The starting design is a 114-residue nanobody that sits against a mostly helical patch of a DUF5069 domain-containing protein from Rubritalea, using all three CDRs and part of its framework. Every structure here is computed, and each effect described comes from scoring a predicted interface, not from measurement.

Target sequence: MAENITFPRSSKDEIDELPYFLRMCHKIRLRAVGELHQDYHKNLGKVLDLYTCQLLKIEYASLVEAIVTQGLDDQGALDWAYENGVKPESPQKDWWCSFARNLGFRDHLSERLADRKKTAGLAHRNDICSFFDFMDAEEGR

Starting nanobody, numbered sequentially along the chain rather than by an antibody scheme: QVQLQESGGGLVQAGGSLRLSCAASGSISRIYYAGWYRQAPGKQREFVAISLGDDTFYAGSVKGRFTISRDNAKNTVYLQMNSLEPEDTAVYYCNVVLNGQQYWGQGTQVTVSA

Backbone model:
Amino acid sequence: MAENITFPRSSKDEIDELPYFLRMCHKIRLRAVGELHQDYHKNLGKVLDLYTCQLLKIEYASLVEAIVTQGLDDQGALDWAYENGVKPESPQKDWWCSFARNLGFRDHLSERLADRKKTAGLAHRNDICSFFDFMDAEEGR
Amino acid sequence: QVQLQESGGGLVQAGGSLRLSCAASGSISRIYYAGWYRQAPGKQREFVAISLGDDTFYAGSVKGRFTISRDNAKNTVYLQMNSLEPEDTAVYYCNVVLNGQQYWGQGTQVTVSA
């Protein structure tokens, strides 16, 4: 029978027109109560988590501490990030969002995406062109 | 009701090491979040290291020098502090979050001499 796993919300979900931030915060909350599947543990604070923190000019560890100890919801976490880092603005925000949505497409991670698709039995899926697409497919979206 | 007891503080020369312990007792459910914080004289309390289950995260000022760990059988959280610097001088506090509530220890003094 399929595992009863709570997947993180989609990387494509947005708050203040930023993708991925909601997924990053959801992974933190799931981890804090022991509900994040172990496959997600080693990448906490890495890759898109890191890139999102770099955009916002915050440290991942500080975000974890704030979310867990203050019980921040999604808007509270974003408000905290803007207060403790920066609020990104156009056009740099637009460039970053395009980068994030297209991560794995004709870039430095393309070979890794192809390897991940192969390992997941998704090599035949030509509609999976980015890690956002890959994560949704892997999580049954 | 949860009670935390820190120990292991003291005086050490720069470059030295200390290991802090935080023993949790009382009506304890499973602890997923534990943290070490410090407060230097005249400064605000700041986090040093946090643990989410077996995953650990560190403040930039201590990364590579300090290691948080835990022994779940003993409900004890540790902070191994290596390559200590005078700037690490502070009262160190442990913190756990259980059922949305924070619990704090009394603190233990760490003093690093030049």

On one side of the site, binder Y32, L52 and D55 meet the target stretch from R31 to G34. On the other, binder Y33, Y37, F47, I50, F57, V97 and Q102 line the target helix running from Y60 to T69, with Y37 hydrogen-bonded to target E65. Each variant is compared with the parent, meaning the best design so far.

The first variant combines Y58V in CDR2 with Q102E in CDR3. Binder Y58 only grazes target A61, while Q102 rests on target T69 and hydrogen-bonds to its backbone. Applied to the parent, the pair strongly disfavors predicted binding. No reliable pose emerges. Glutamate lacks the amide hydrogen that glutamine can donate to a backbone carbonyl, which may matter, but the two effects cannot be separated.

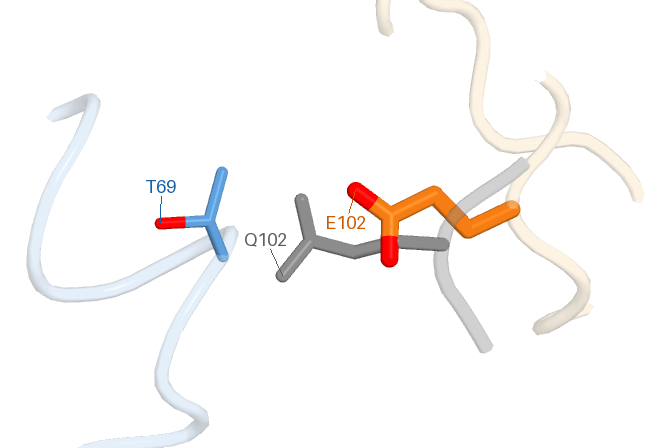
Binder Q102E beside target T69, with the old side chain in gray, the new one in orange and target residues in blue. Each close-up shows one of several predicted models, with close polar atoms joined by dashes; some don't hold up in repeat predictions, and the text doesn't count them.

Y32Q and Y33Q replace neighboring CDR1 tyrosines, the first lying against target A32, V33 and G34, the second against target V68 and T69. Bottom line on this pair: much poorer predicted binding. The model cannot place the variant with confidence. Flexible, polar glutamines are plausibly poor stand-ins for rings that cover small, largely nonpolar residues.

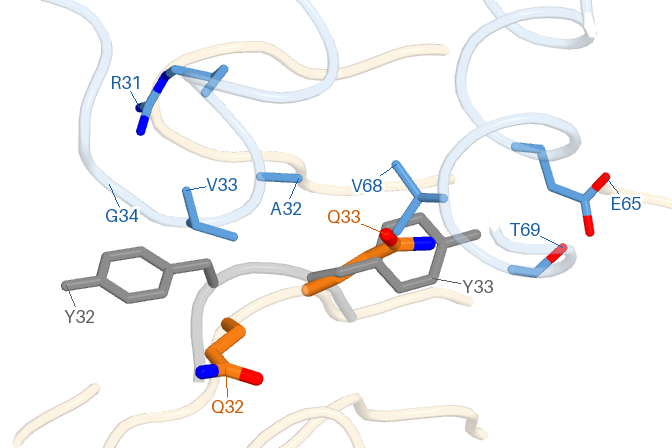
Binder Y32Q and Y33Q, laid onto the parent's pose, near target R31 to G34, E65, V68 and T69.

Y33R changes the tyrosine over target V68 and T69, and D54M changes a CDR2 aspartate that brushes target R31. Predicted affinity following these substitutions, with the parent as reference, decreases sharply. The pose is uncertain. Although target E65 is nearby, any attraction to arginine seems insufficient to offset the combined changes.

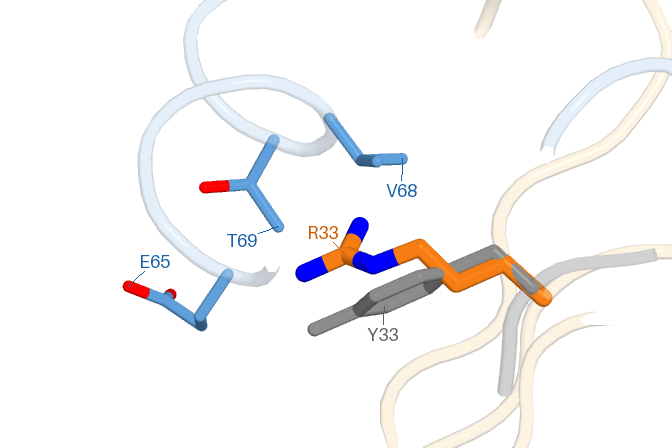
Binder Y33R, laid onto the parent's pose, with target E65, V68 and T69.

Y33L puts an aliphatic side chain at the same contact with target V68 and T69, while D55R replaces the CDR2 aspartate that forms a salt bridge with target R31. Applied to the parent, they heavily disfavor modelled binding. There is no dependable pose to inspect, but turning an ion pair into neighboring positive charges is a likely liability, in addition to losing the ring.

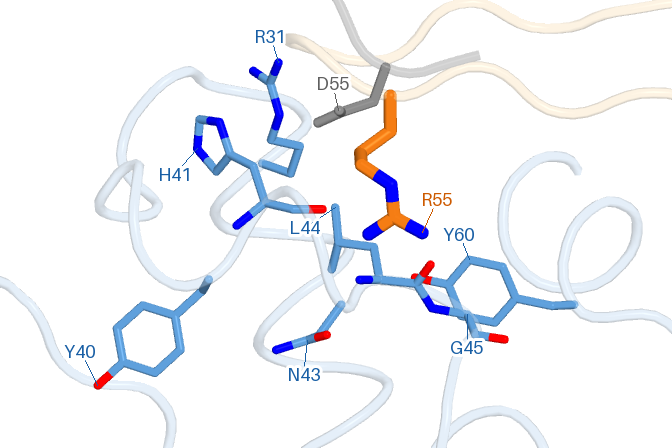
Binder D55R, laid onto the parent's pose, near target R31, H41, L44 and Y60.

Y33M alone swaps the ring covering target V68 and T69 for a flexible, nonpolar chain. Bottom line on Y33M: far poorer computed binding. Again the complex has no trustworthy arrangement. Because this substitution is isolated, it suggests that hydrophobicity is not enough here and that the shape or hydroxyl of tyrosine matters.

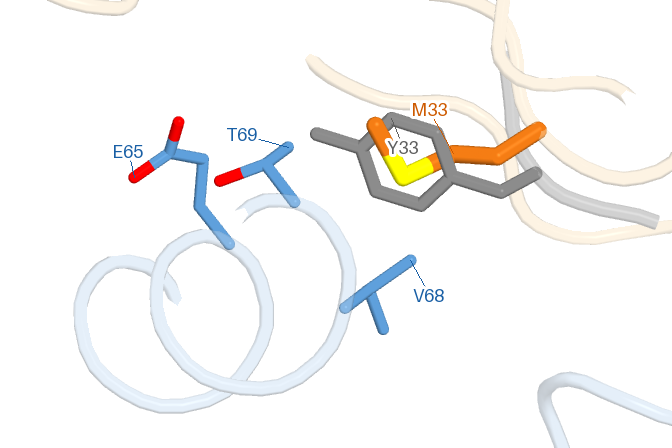
Binder Y33M with target E65, V68 and T69.

L52I and F57Y both lie in CDR2. Binder L52 contacts target R31 and A32, with a backbone hydrogen bond to R31, and F57 lies on target Y60 and A61. Relative to the parent, predicted affinity decreases. I52 loses that bond and only skims target A32, V64 and V68, whereas Y57 keeps the old contacts and adds target V64. Binder G60 gains a backbone hydrogen bond to target E59, but Y32 loses target G34 and Q102 no longer packs against target T69. Isoleucine branches closer to the backbone than leucine does, which may loosen the fit.

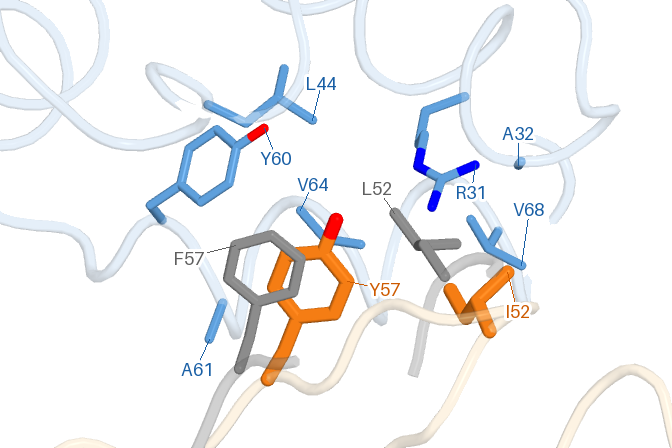
Binder L52I and F57Y among target R31, A32, Y60, A61, V64 and V68.

Y33W enlarges the ring over target V68 and T69, and Y58M replaces the tyrosine at the edge of target A61. Applied to the parent, this combination greatly disfavors predicted binding. No convincing pose is found. Aromatic character alone may not satisfy binder position 33, though Y58M could share the blame.

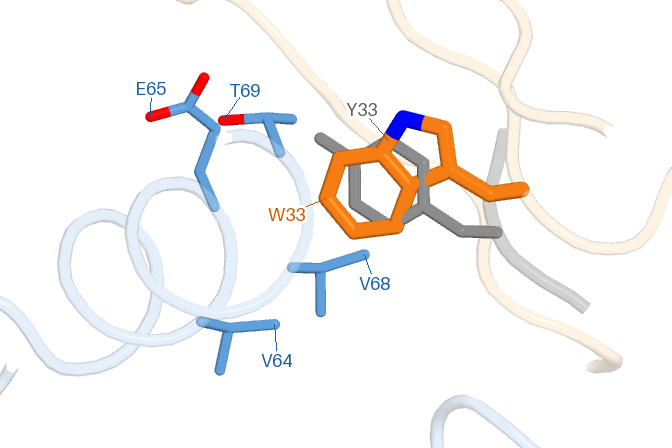
Binder Y33W with target V64, E65, V68 and T69.

F57Y now appears by itself, adding a hydroxyl to the ring that meets target Y60 and A61. Bottom line on F57Y: much poorer modelled binding. The pose is unresolved. The hydroxyl may be awkward to accommodate, but the same substitution yields a pose and a smaller loss alongside L52I, a difference the contacts do not explain.

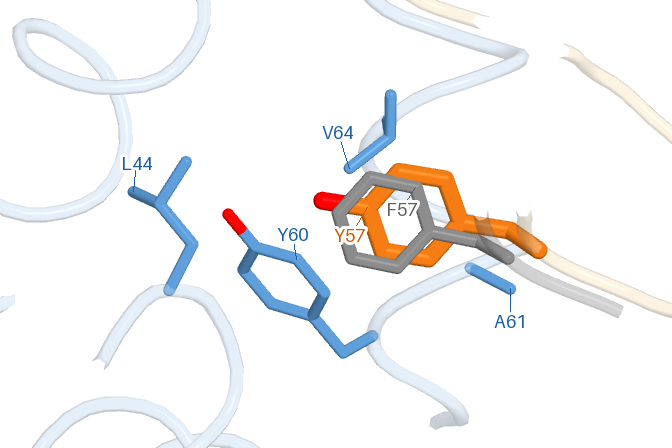
Binder F57Y with target L44, Y60, A61 and V64.

D54Q lengthens and neutralizes the CDR2 residue that lightly touches target R31. Computed affinity following D54Q decreases against the parent. With no secure pose, the reason is tentative: the aspartate may offer a helpful charge near the arginine or support the shape of its own loop.

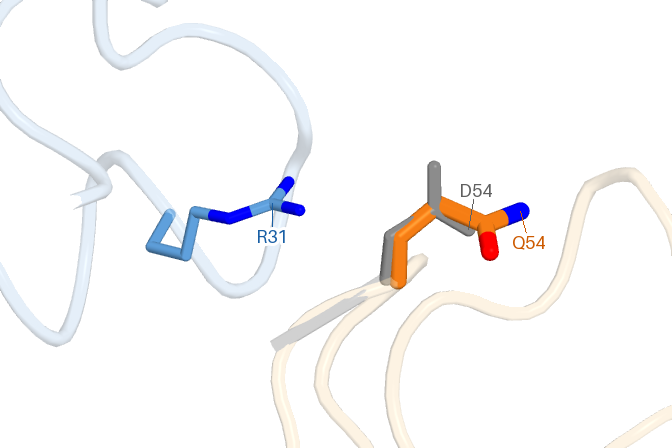
Binder D54Q near target R31.

Y32R replaces the ring against target A32, V33 and G34, and L52T shortens the leucine against target R31 and A32. Applied to the parent, the two strongly disfavor predicted binding. The model settles on no reliable placement. Both put polar groups on a largely nonpolar patch, and the new arginine may also be repelled by target R31.

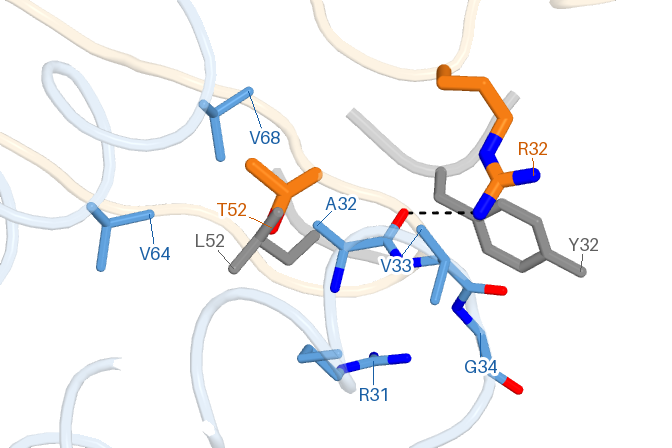
Binder Y32R and L52T with target R31 to G34, V64 and V68.

D55W exchanges the salt-bridge partner of target R31 for a large aromatic residue. Bottom line on D55W: poorer predicted binding. The pose is doubtful. Tryptophan can stack against arginine, but here that possibility apparently does not repay the lost charge pairing or the added bulk.

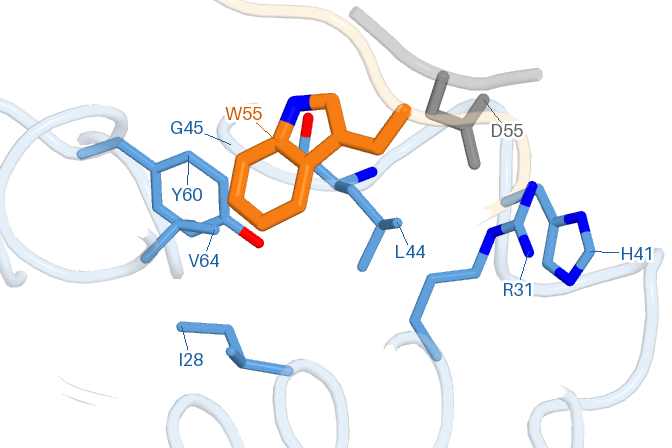
Binder D55W, laid onto the parent's pose, near target I28, R31, H41, L44 and Y60.

A34M enlarges a binder CDR1 residue that has no consistent contact with the target. Predicted affinity following A34M, with the parent as reference, increases. M34 makes no consistent contact either, so the interface does not explain the gain. It might fill space within the nanobody and steady CDR1. This variant becomes the parent.

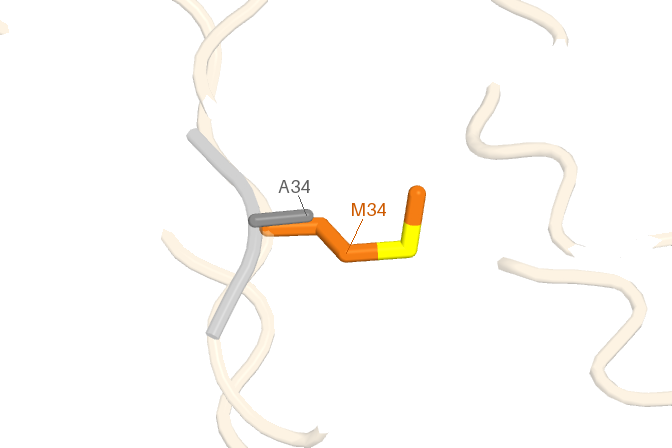
Binder A34M, with no target residue close enough to be drawn.

Y33H puts a smaller, more polar ring over target V68 and T69, while I50L moves the branch point of a CDR2 side chain resting on target E65. Applied to the new parent, they greatly disfavor computed binding. No credible pose results. The loss fits a specific need for tyrosine at binder position 33, although I50L may contribute.

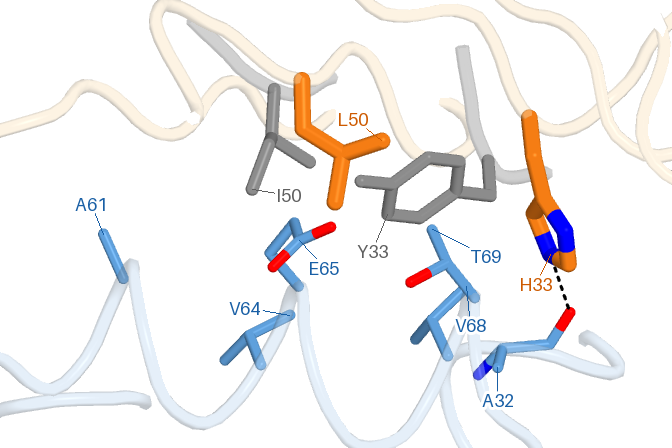
Binder Y33H and I50L with target A32, A61, V64, E65, V68 and T69.

Y32F removes the hydroxyl from the ring on target A32, V33 and G34, and G53F adds a ring at a CDR2 glycine that just reaches target R31. Bottom line on the pair: far poorer predicted binding. F53 spreads over target R31 through G34, leaving F32 only a glancing contact with target A32. Binder G60 gains a backbone hydrogen bond to target E59, but V97 comes away from target V68 and T69. The rings appear to compete for one patch, perhaps shifting the nanobody at the expense of CDR3.

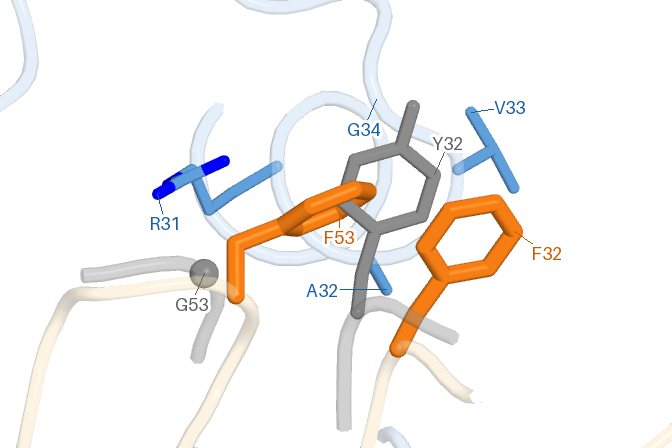
Binder Y32F and G53F with target R31, A32, V33 and G34.

I50Y enlarges the residue on target E65, and N95D places a negative charge at a CDR3 position that grazes target T69. Measured against the parent in the model, expected affinity decreases. Y50 hydrogen-bonds to the backbone of target A61 and packs against A61, V64 and E65, while D95 still just skims T69. However, binder F47 loses target A61 and S62, and Q102 loses its hydrogen bond to target T69. The bulkier residue may win its contacts by displacing its neighbors, though the new charge could also cost something.

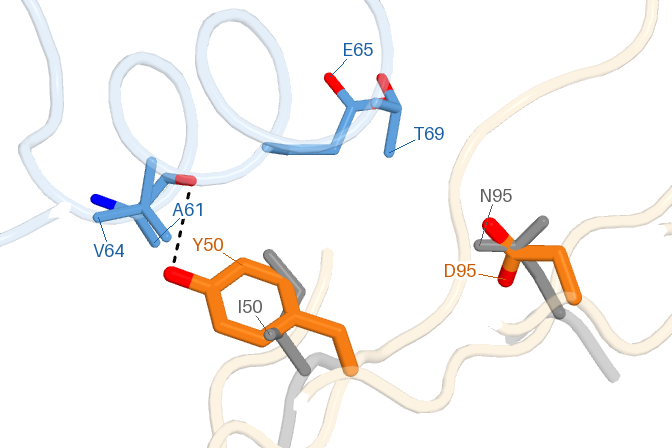
Binder I50Y and N95D with target A61, V64, E65 and T69.

F57W enlarges the ring on target Y60 and A61, and G100W adds a side chain at a CDR3 position with no lasting target contact. Applied to the parent, the pair favors predicted binding. W57 keeps the same partners, and W100 reaches target R29, A32, V33 and V68. Binder Y33 adds a contact with target E65, while L52 gives up its backbone hydrogen bond to target R31. The new surface covered by W100 is a plausible source of the gain, but neither substitution is tested alone. Both are carried forward with A34M.

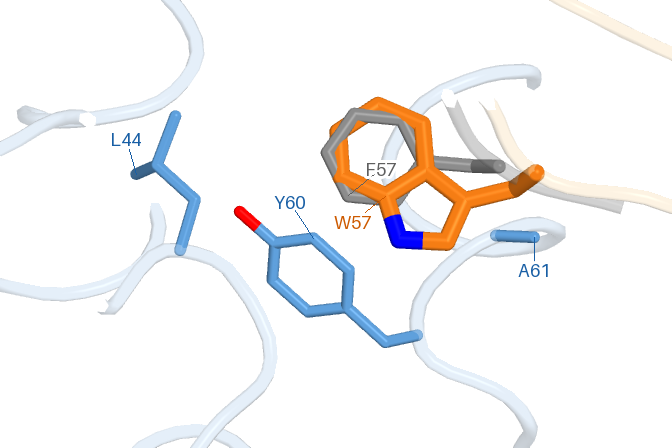
Binder F57W with target L44, Y60 and A61.

Y32H shrinks the ring against target A32, V33 and G34, and Y58S trims a residue that has no regular target contact in this parent. Bottom line on these substitutions: greatly improved predicted binding. H32 retains the tyrosine's partners, and S58 stays off the target. Binder Y33 gains target V64, I50 packs on target E65 and L52 reaches target I28, while W100 lets go of target A32. Smaller side chains may allow the surrounding residues to settle more closely, though the credit cannot be divided between them. Both are kept.

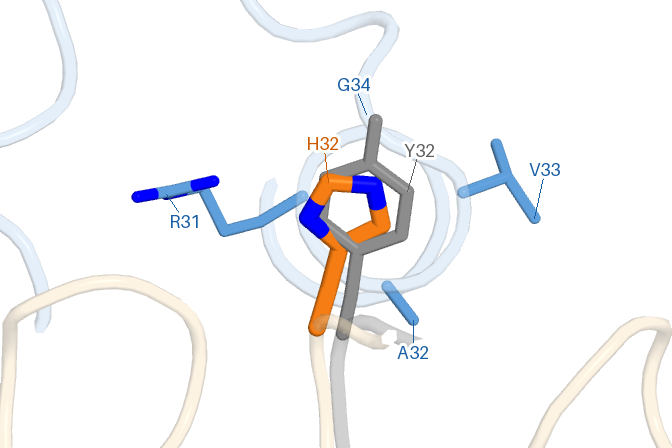
Binder Y32H with target R31, A32, V33 and G34.

That variant is the best overall. It carries Y32H, A34M, F57W, Y58S and G100W, has a confidently modelled interface and is predicted to bind far better than the starting design.

Final nanobody: QVQLQESGGGLVQAGGSLRLSCAASGSISRIHYMGWYRQAPGKQREFVAISLGDDTWSAGSVKGRFTISRDNAKNTVYLQMNSLEPEDTAVYYCNVVLNWQQYWGQGTQVTVSA

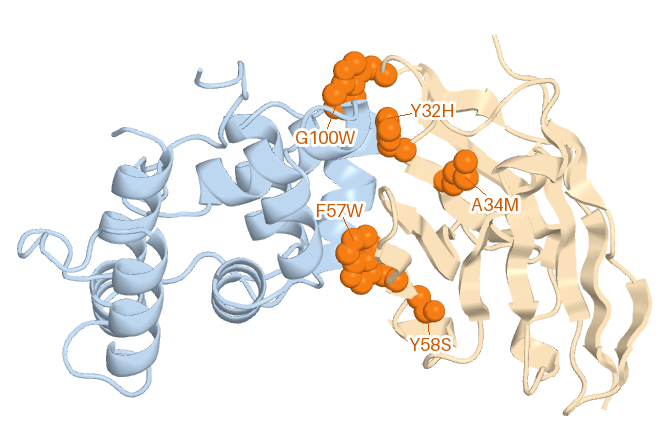
The whole final complex, with the target in pale blue, the binder in pale orange and side chains that differ from the start as orange spheres.

For this target, the predictions favor close, largely aromatic and aliphatic packing along the helix from Y60 to T69. Keep binder Y33 over target V64, E65, V68 and T69, since every variant replacing it fares much worse. Around it, the best model retains binder F47, I50 and V97 for packing, with Y37 hydrogen-bonded to target E65 and Q102 to the backbone of target T69. Binder position 57 suits phenylalanine or tryptophan against target Y60 and A61, rather than tyrosine.

Toward target I28 to G34, the predictions favor leucine at binder position 52, a compact histidine ring at 32 paired with serine at 58, and tryptophan at 100 paired with tryptophan at 57. Methionine at binder position 34 appears to help indirectly. The models argue against replacing binder D54 or D55, adding positive charge near target R31, or introducing bulk at binder positions 50 and 53, where new contacts come with the loss of established ones.